# Designing a minibinder against a Nostoc NmrA family protein

The target is an NmrA family NAD(P)-binding protein from Nostoc sp.

Target sequence: MPIAFLRPAWFMENAAWDVAPARECGIIQSFLQPLDKPVPMIATADIGRVASELLQQTWSGRRIVEIEGPQRVTPNDIAKGFSKILGRPVHAEVVPRETWEALFKAQGTADPEPRIRMLDGFNEGWLEFESGESGSIKGEVELETVLKSLVER

Starting binder: FDFDDRYSAEVRRNRDTGTVDIDVYVEDEDDDEELEQARHLLEALKTNLARRGLIIERIRFLSPPPDPPDSTTVIIFFNGFFAELLR

Predicted starting complex, target first:
Amino acid sequence: MPIAFLRPAWFMENAAWDVAPARECGIIQSFLQPLDKPVPMIATADIGRVASELLQQTWSGRRIVEIEGPQRVTPNDIAKGFSKILGRPVHAEVVPRETWEALFKAQGTADPEPRIRMLDGFNEGWLEFESGESGSIKGEVELETVLKSLVER
Amino acid sequence: FDFDDRYSAEVRRNRDTGTVDIDVYVEDEDDDEELEQARHLLEALKTNLARRGLIIERIRFLSPPPDPPDSTTVIIFFNGFFAELLR
């Protein structure tokens, strides 16, 4: 059976939660930290495109496909993007790690450990593509394109 | 623990009919962030499948599926790299 394991980076669309606080308060809260650390990110449009392309291909066996956007993104880049789009100052702020468990449980997450572990992996740098940055497929959709779409909704 | 079983979407094209099934595996249906990520992914899949003339027959939110018929399958993992799932 042809099977592809598609491993996308962090979704750019996760910034949807930042739109209201960026517009209203000029501040976005970031679990990604430090605020100047580049993180692999991808638009869901690029995920959908690659998945749809793979479905029309033929191969034998299993393959791993790792994908990220055209450029890695910092939390500060997201804040700058919102500043440009909204025409007002927007800054990123760190959500202190020690508060995460309580926050996720208060949001209704029964077991926050997998999410915290994922965040630690991104922030500490040990959650990496098996093929490295040079081996990943690069998507086409830029951060600003996604942020504009989120703001205009 | 095993991220694959809890945070994935299986996109399967049936080779006999040419249609597509999408099965989304979520552990916590009350987790708003997981659900929002799934919504964004589903919208992107719908758009791109339609662009290629692929018709979605079914979308389900499920436990792990039965073995598929003759098909081509893409498994998409949410928010992570696969390499750390077995620590």
């Amino acid at each position: 059976m042809p099977i592809a394991f598609l491993r996308p980076a962090w979704f750019m669309e996760n910034a949807a939660w930042d739109v209201a606080p960026a517009r209203e308060c000029g501040i976005i809260q970031s679990f990604l930290q430090p605020l100047d650390k580049p993180v692999p990110m991808i638009a869901t449009a690029d995920i959908g495109r690659v998945a749809s392309e793979l479905l029309q291909q033929t191969w034998s066996g299993r393959r791993i496909v790792e994908i990220e956007g055209p450029q890695r993104v910092t939390p500060n880049d997201i804040a700058k993007g919102f500043s440009k789009i909204l025409g007002r100052p927007v800054h990123a702020e760190v959500v202190p790690r020690e508060t995460w468990e309580a926050l996720f449980k208060a949001q209704g997450t029964a077991d926050p450990e997998p999410r915290i572990r994922m965040l630690d992996g991104f922030n500490e740098g040990w959650l990496e593509f098996e093929s490295g940055e040079s081996g990943s497929i690069k998507g086409e959709v830029e951060l600003e394109t996604v942020l504009k779409s989120l703001v205009e909704r | 623990f095993d991220f694959d079983d809890r945070y994935s979407a299986e996109v399967r094209r049936n080779r006999d009919t040419g249609t597509v099934d999408i099965d989304v595996y979520v552990e916590d249906e009350d987790d708003d962030e997981e659900l929002e990520q799934a919504r964004h992914l589903l919208e992107a899949l719908k758009t791109n499948l339609a662009r290629r003339g692929l018709i979605i027959e079914r979308i389900r939110f499920l436990s792990p599926p039965p073995d598929p018929p003759d098909s081509t399958t893409v498994i998409i993992f949410f928010n992570g790299f696969f390499a750390e799932l077995l620590r």

All structures and binding outcomes here come from computation, not from experiment.

## The first helix and the pairing strand

Step 1 is R52P/S71N. Binder R52, in the first helix, lies against target S52 and Q56 and forms a salt bridge with E53, while S71, in the fourth strand, grazes target M1 and P2. Predicted affinity is essentially unchanged, so the parent (the best design so far) stays. The pose shifts and neither new residue holds a contact, suggesting that the salt bridge is dispensable.

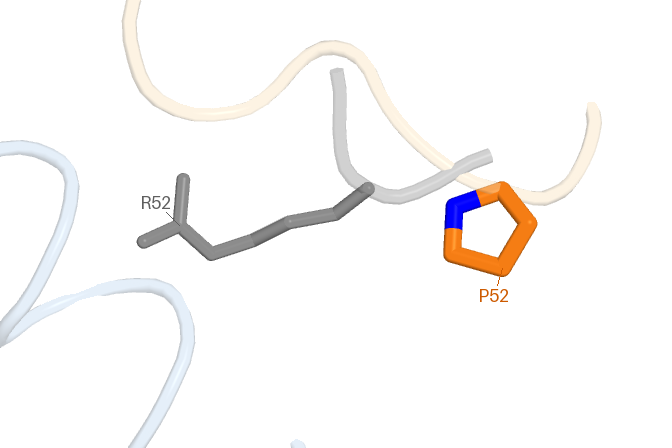
R52P, with the old binder overlaid on the new pose and no target residue near enough to draw; close-ups show old side chains gray, new ones orange and target residues blue. The close-ups each come from a single predicted structure, whose polar contacts are dashed; only those that persist from model to model count as bonds in the text.

Step 2 tries A44V/F77D. Binder A44 rests on target T44; F77 covers target F5 and R7 and pairs its backbone with L6. Predicted binding is weaker, with no reliable pose. Valine may crowd the helix, or aspartate may put a charge where the strand needs a nonpolar group.

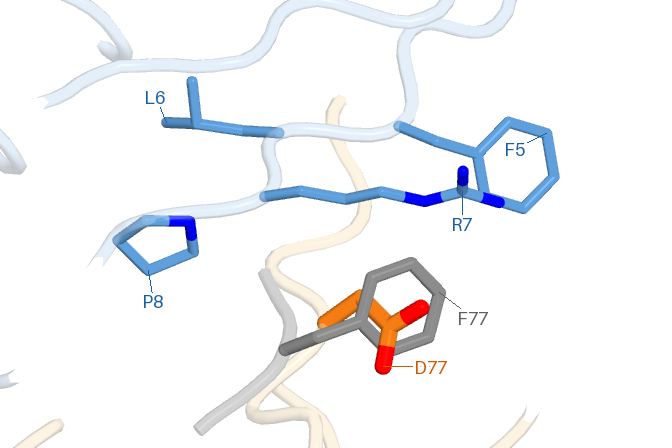
F77D beside target F5, L6, R7 and P8.

Step 3 makes L45N/F81Y. Helix residue L45 brushes target G48 and A51, and loop residue F81 sits among target P40, F122, L127, E128 and F129. The modelled interface deteriorates. No dependable pose emerges, and either added polar group could be costly in nonpolar surroundings.

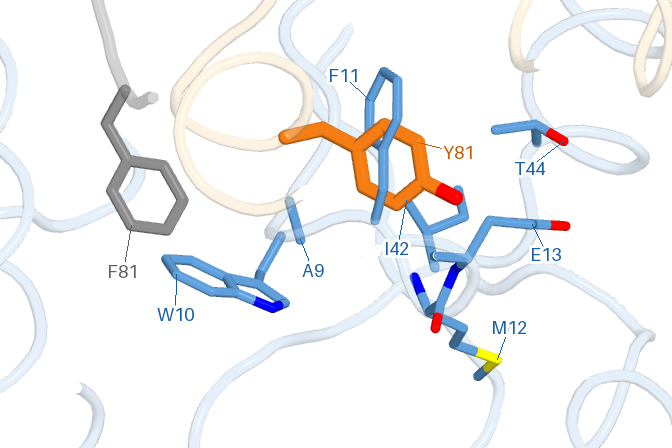
F81Y overlaid on the parent's pose, near target A9 to E13, I42 and T44.

Step 4 is I75L/F78P. Binder I75 touches target I3 and F5 and makes backbone hydrogen bonds with A4 and L6; F78 has no lasting contact. Predicted affinity increases, and this becomes the parent. L75 keeps the same partners, P78 adds none, and binder T72 reaches target L55. Proline might stiffen the strand's exit, but the contacts explain little.

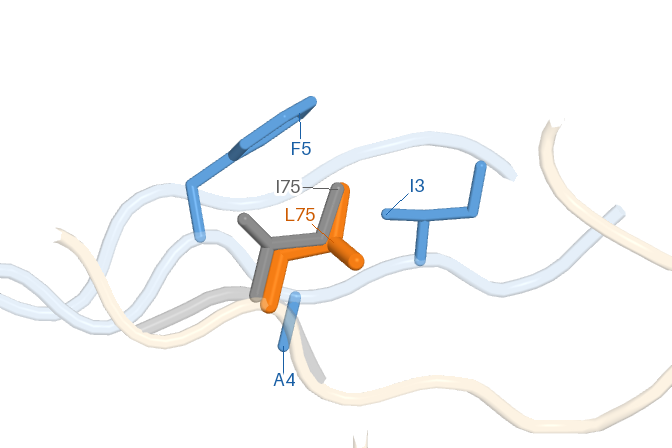
I75L with target I3, A4 and F5.

## The helix face and neighboring loops

Step 5 introduces F1W/H40F. Binder F1 touches target P114, while H40 lies on target E13 and T44 and hydrogen-bonds to R153. Predicted binding is much stronger, and both substitutions are kept. W1 has no stable contact, whereas F40 spreads across target E13, A16, T44, L150 and R153, and binder E36 gains a salt bridge to R153. The wider nonpolar contact is the likelier cause, though it is not tested alone.

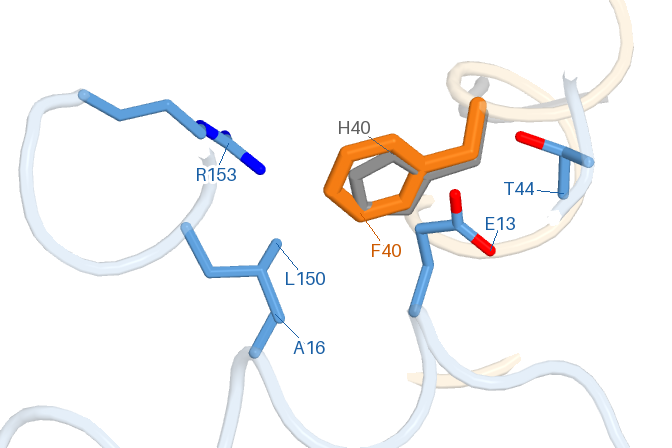
H40F among target E13, A16, T44, L150 and R153.

Step 6 tests N48D/A83V. Binder N48 hydrogen-bonds to the backbone of target A45 and touches G48 and R49; A83 meets target E130. Predicted affinity decreases. D48 bonds to target S52 instead, and V83 loses its contact. Aspartate cannot donate a hydrogen bond to a backbone carbonyl, which may contribute.

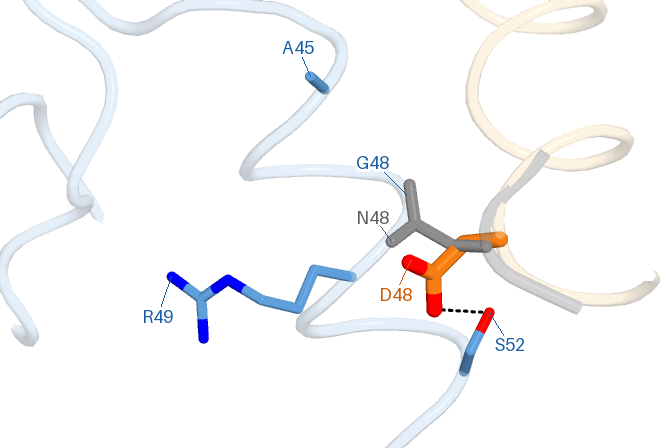
N48D near target A45, G48, R49 and S52.

Step 7 combines E33F/N48G/R52A/N79L. Binder E33 touches target W17 and pairs with R115, and N48 still bonds to A45. Binder R52 engages target S52, E53 and Q56, while N79 meets target W10, F11 and N14. The modelled interface improves, giving a new parent.

F33 now lies against target W17, R115 and M118, G48 bonds through its backbone to target S52, and A52 makes only glancing contact. L79 forms a backbone hydrogen bond with target P8 and settles among F122, L127, E128 and F129, where binder F81 once sat. Added nonpolar burial plausibly outweighs the lost salt bridges, but the four substitutions share the credit.

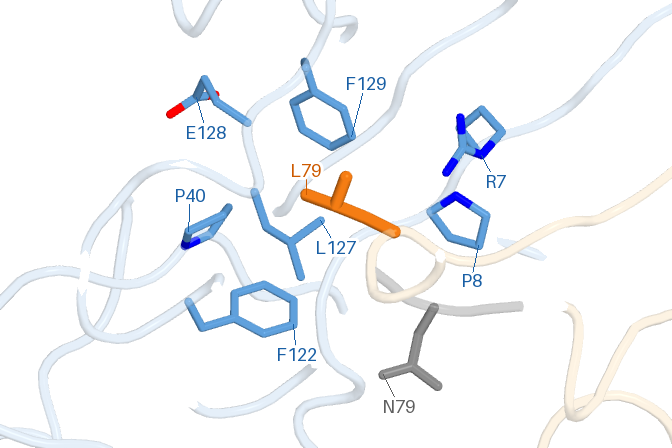
N79L, with the old binder overlaid on the new pose, near target R7, P8, P40, F122 and L127 to F129.

## Strand position 75 and the helix contacts

Step 8 is L75A/F82R. Binder L75 covers target I3 and F5, and F82 now has no regular partner. Predicted binding holds level, and the parent stays. A75 loses target I3 but keeps F5 and both backbone bonds, while R82 stays free. Backbone pairing appears to matter more than side-chain size here.

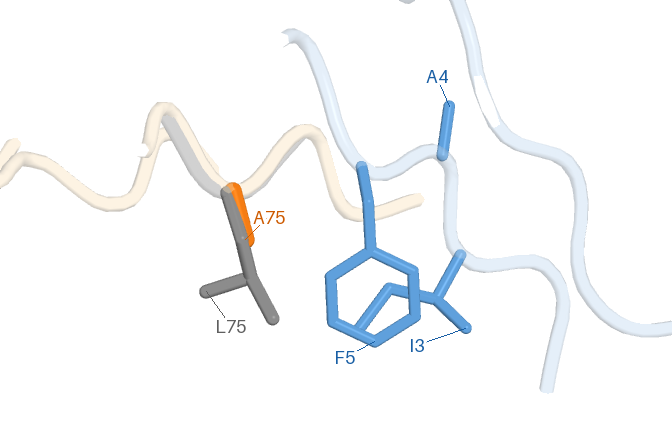
L75A next to target I3, A4 and F5.

Step 9 brings F40N/A44Q/L75I/F82D. In this parent, binder F40 contacts target F11 and E13, A44 contacts T44, L75 contacts I3 and F5, and F82 is free. Predicted affinity decreases. N40 only skims the target, Q44 touches target T44 and A45, I75 keeps the same partners, and D82 finds none. Losing the ring at 40 is a reasonable suspect, consistent with step 5.

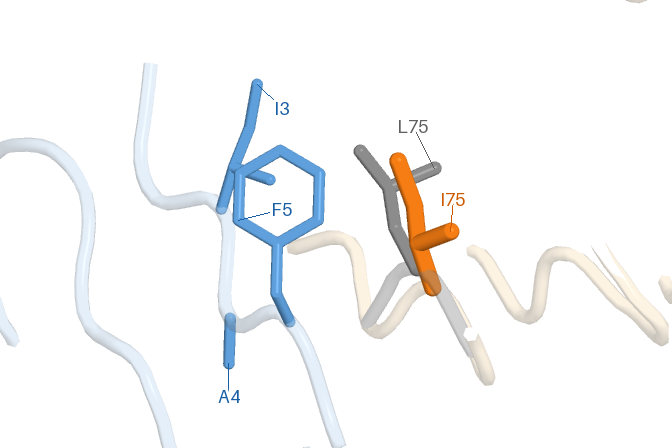
L75I against target I3, A4 and F5.

Step 10 makes F33E/Q37I/L75A/P78W. Binder F33 spans target W17, R115 and M118; Q37 touches F11 and hydrogen-bonds to N14. Binder L75 covers target I3 and F5, and P78 now rests on P8 and F11. The modelled interface deteriorates sharply. The pose moves, E33 retains only W17, I37 loses the hydrogen bond, and W78 scarcely reaches F11. Binder F40 and L41 also leave target F11. Since L75A is tolerated in step 8, the other three probably matter more.

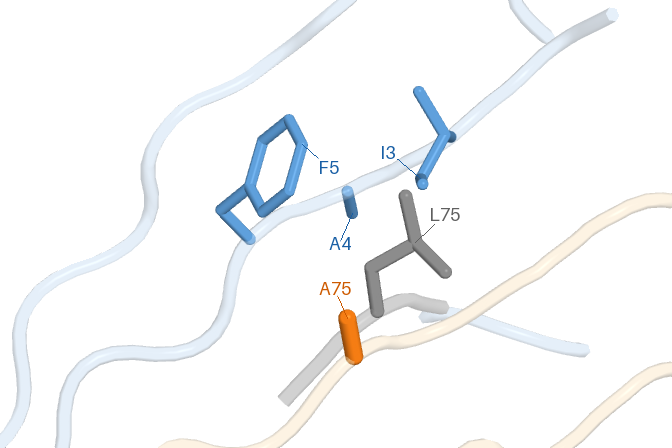
L75A alongside target I3, A4 and F5.

Step 11 tries A44S/A52Y/D70E/L86V. Binder A44 sits on target T44, A52 grazes S52 and Q56, D70 touches M1, and L86 touches F5. Predicted binding is weaker. S44 hydrogen-bonds to the backbone of target T44 and G48, and Y52 to target E53, but the M1 and F5 contacts disappear. Binder R51 also approaches target R49, so repulsion may help offset the new bonds.

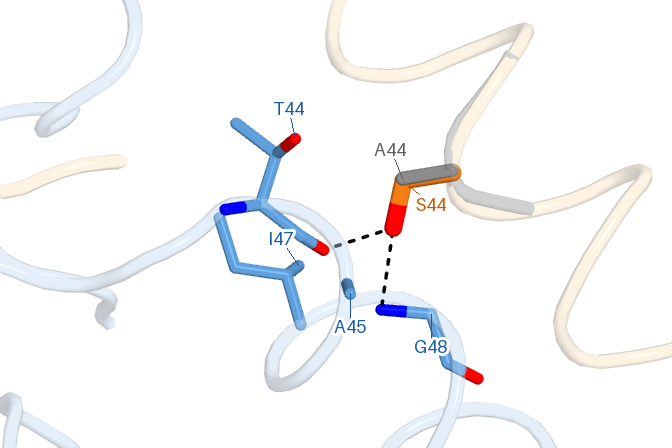
A44S with target T44, A45, I47 and G48.

## The interface rim and the strand's nonpolar face

Step 12 is D30T/F82R, at two loop positions without persistent target contacts. Predicted affinity decreases. Neither replacement gains a partner, yet binder F33 loses target M118 and F40 loses F11. With F82R tolerated in step 8, D30T may act indirectly, perhaps by unsettling the start of the helix.

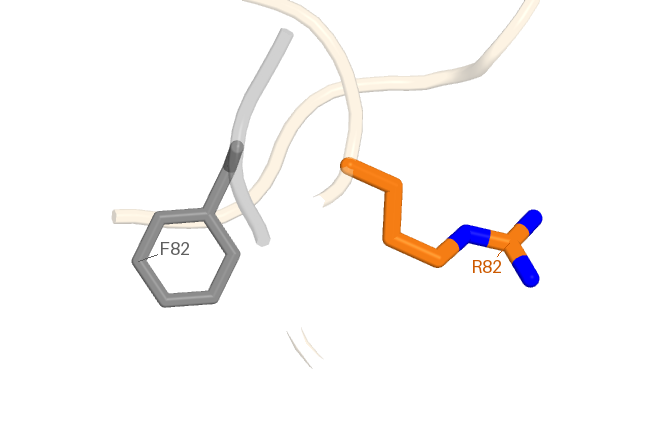
F82R, with the old binder overlaid on the new pose and no target residue close enough to show.

Step 13 tests V11L/F33Y. Binder V11, in the first strand, meets target L55, and F33 meets W17, R115 and M118. The modelled interface is about as good as before, and the parent is retained. L11 still reaches L55, while Y33 keeps R115 and M118 and binder E36 takes over W17. Both sites seem to accept similar side chains.

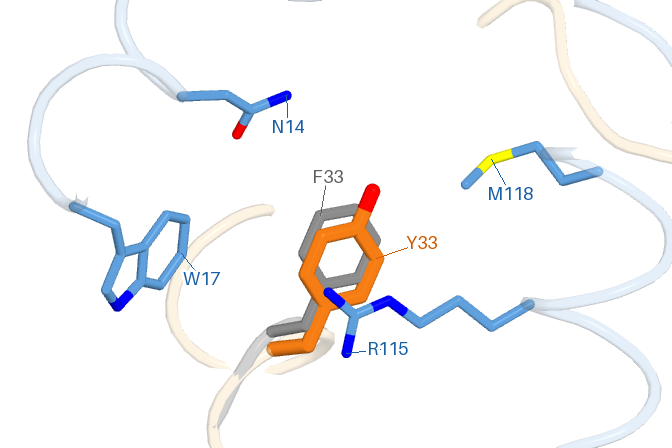
F33Y near target N14, W17, R115 and M118.

Step 14 introduces E36K/I76V. Binder E36 brushes target W17, and I76 nestles against target L6, P8 and I47. Predicted affinity shows no clear change, leaving the parent in place. K36 lies on W17, and the shorter V76 keeps L6 and P8 but loses I47. Either both substitutions are mild or their effects cancel.

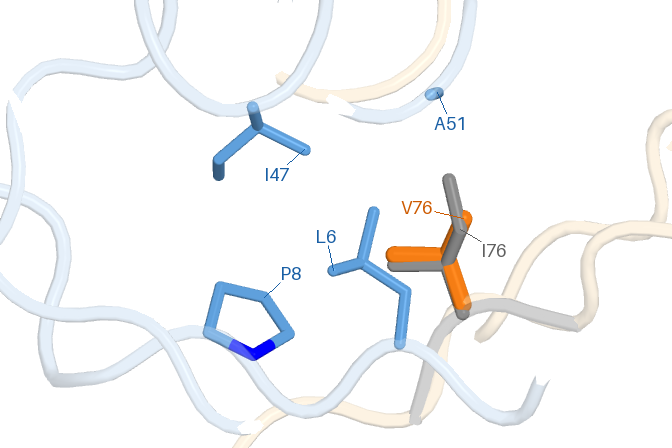
I76V facing target L6, P8, I47 and A51.

Step 15 makes F81M/L86A. Binder F81 now only grazes target R7 and M118, while L86 touches target F5. Predicted binding is comparable, so neither is adopted. M81 meets target P114, and A86 loses its contact. With L79 occupying the target's F122 patch, this tail apparently contributes little.

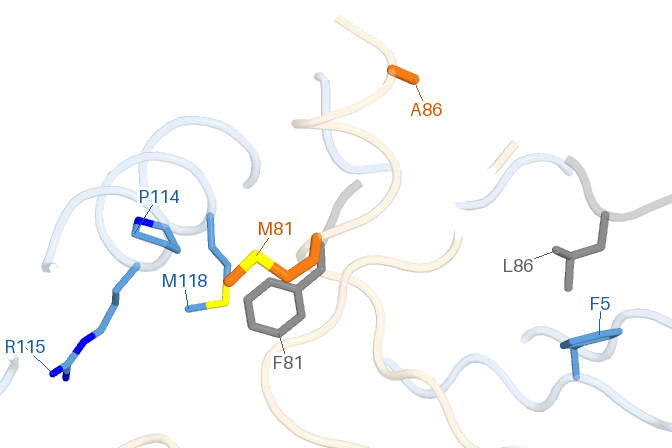
F81M and L86A with target F5, P114, R115 and M118.

Step 16 is D70G/I76V. Binder D70 touches target M1, and I76 touches target L6, P8 and I47. The modelled interface deteriorates. G70 has no partner, V76 again loses I47, and binder L41 lets go of target F11 and I47. Given step 14, suspicion falls on D70G or the combination, as glycine could loosen the loop leading into the strand.

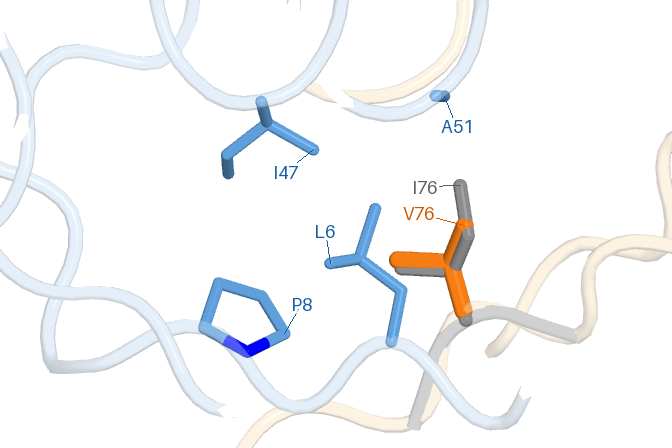
I76V beside target L6, P8, I47 and A51.

## What this target wants from a binder

The best design comes from step 7 and carries F1W/E33F/H40F/N48G/R52A/I75L/F78P/N79L. Its predicted binding is much stronger than the starting binder's, with a confidently modelled interface.

Final binder: WDFDDRYSAEVRRNRDTGTVDIDVYVEDEDDDFELEQARFLLEALKTGLARAGLIIERIRFLSPPPDPPDSTTVLIFPLGFFAELLR

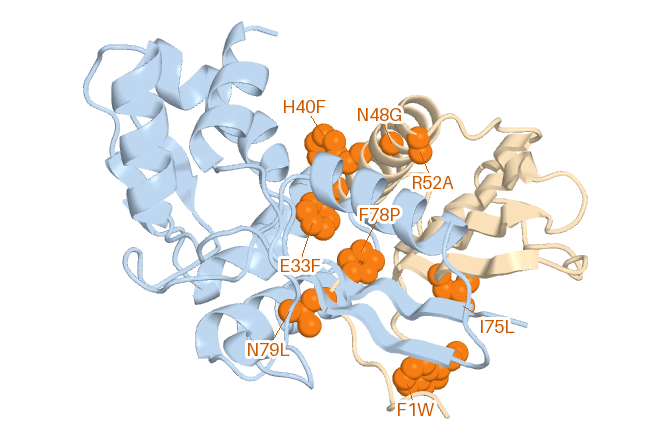
The whole final complex, with the target pale blue, the binder pale orange and side chains that differ from the start as orange spheres.

The predictions favor a binder strand, residues 73 to 77, paired with the backbone of target P2, A4 and L6. Nonpolar side chains suit binder 74 to 77, with some freedom of size at 75 and 76. Beyond the strand, they favor P78 against target P8 and F11, and leucine at 79 in the patch around target F122, L127 and F129.

On the binder helix, the models prefer an aromatic ring at 33 near target W17, R115 and M118, and another at 40 by target F11 and E13. The best design also keeps Q37 bonded to target N14, L41 against target F11 and I47, and small residues at 44, 48 and 52.

Salt bridges from binder 33 and 52 appear expendable. The predictions argue against small polar or acidic replacements for the rings at 33, 40 and 77, and for caution in changing A44, D30 or D70. Each of these preferences is inferred from substitutions made in combination.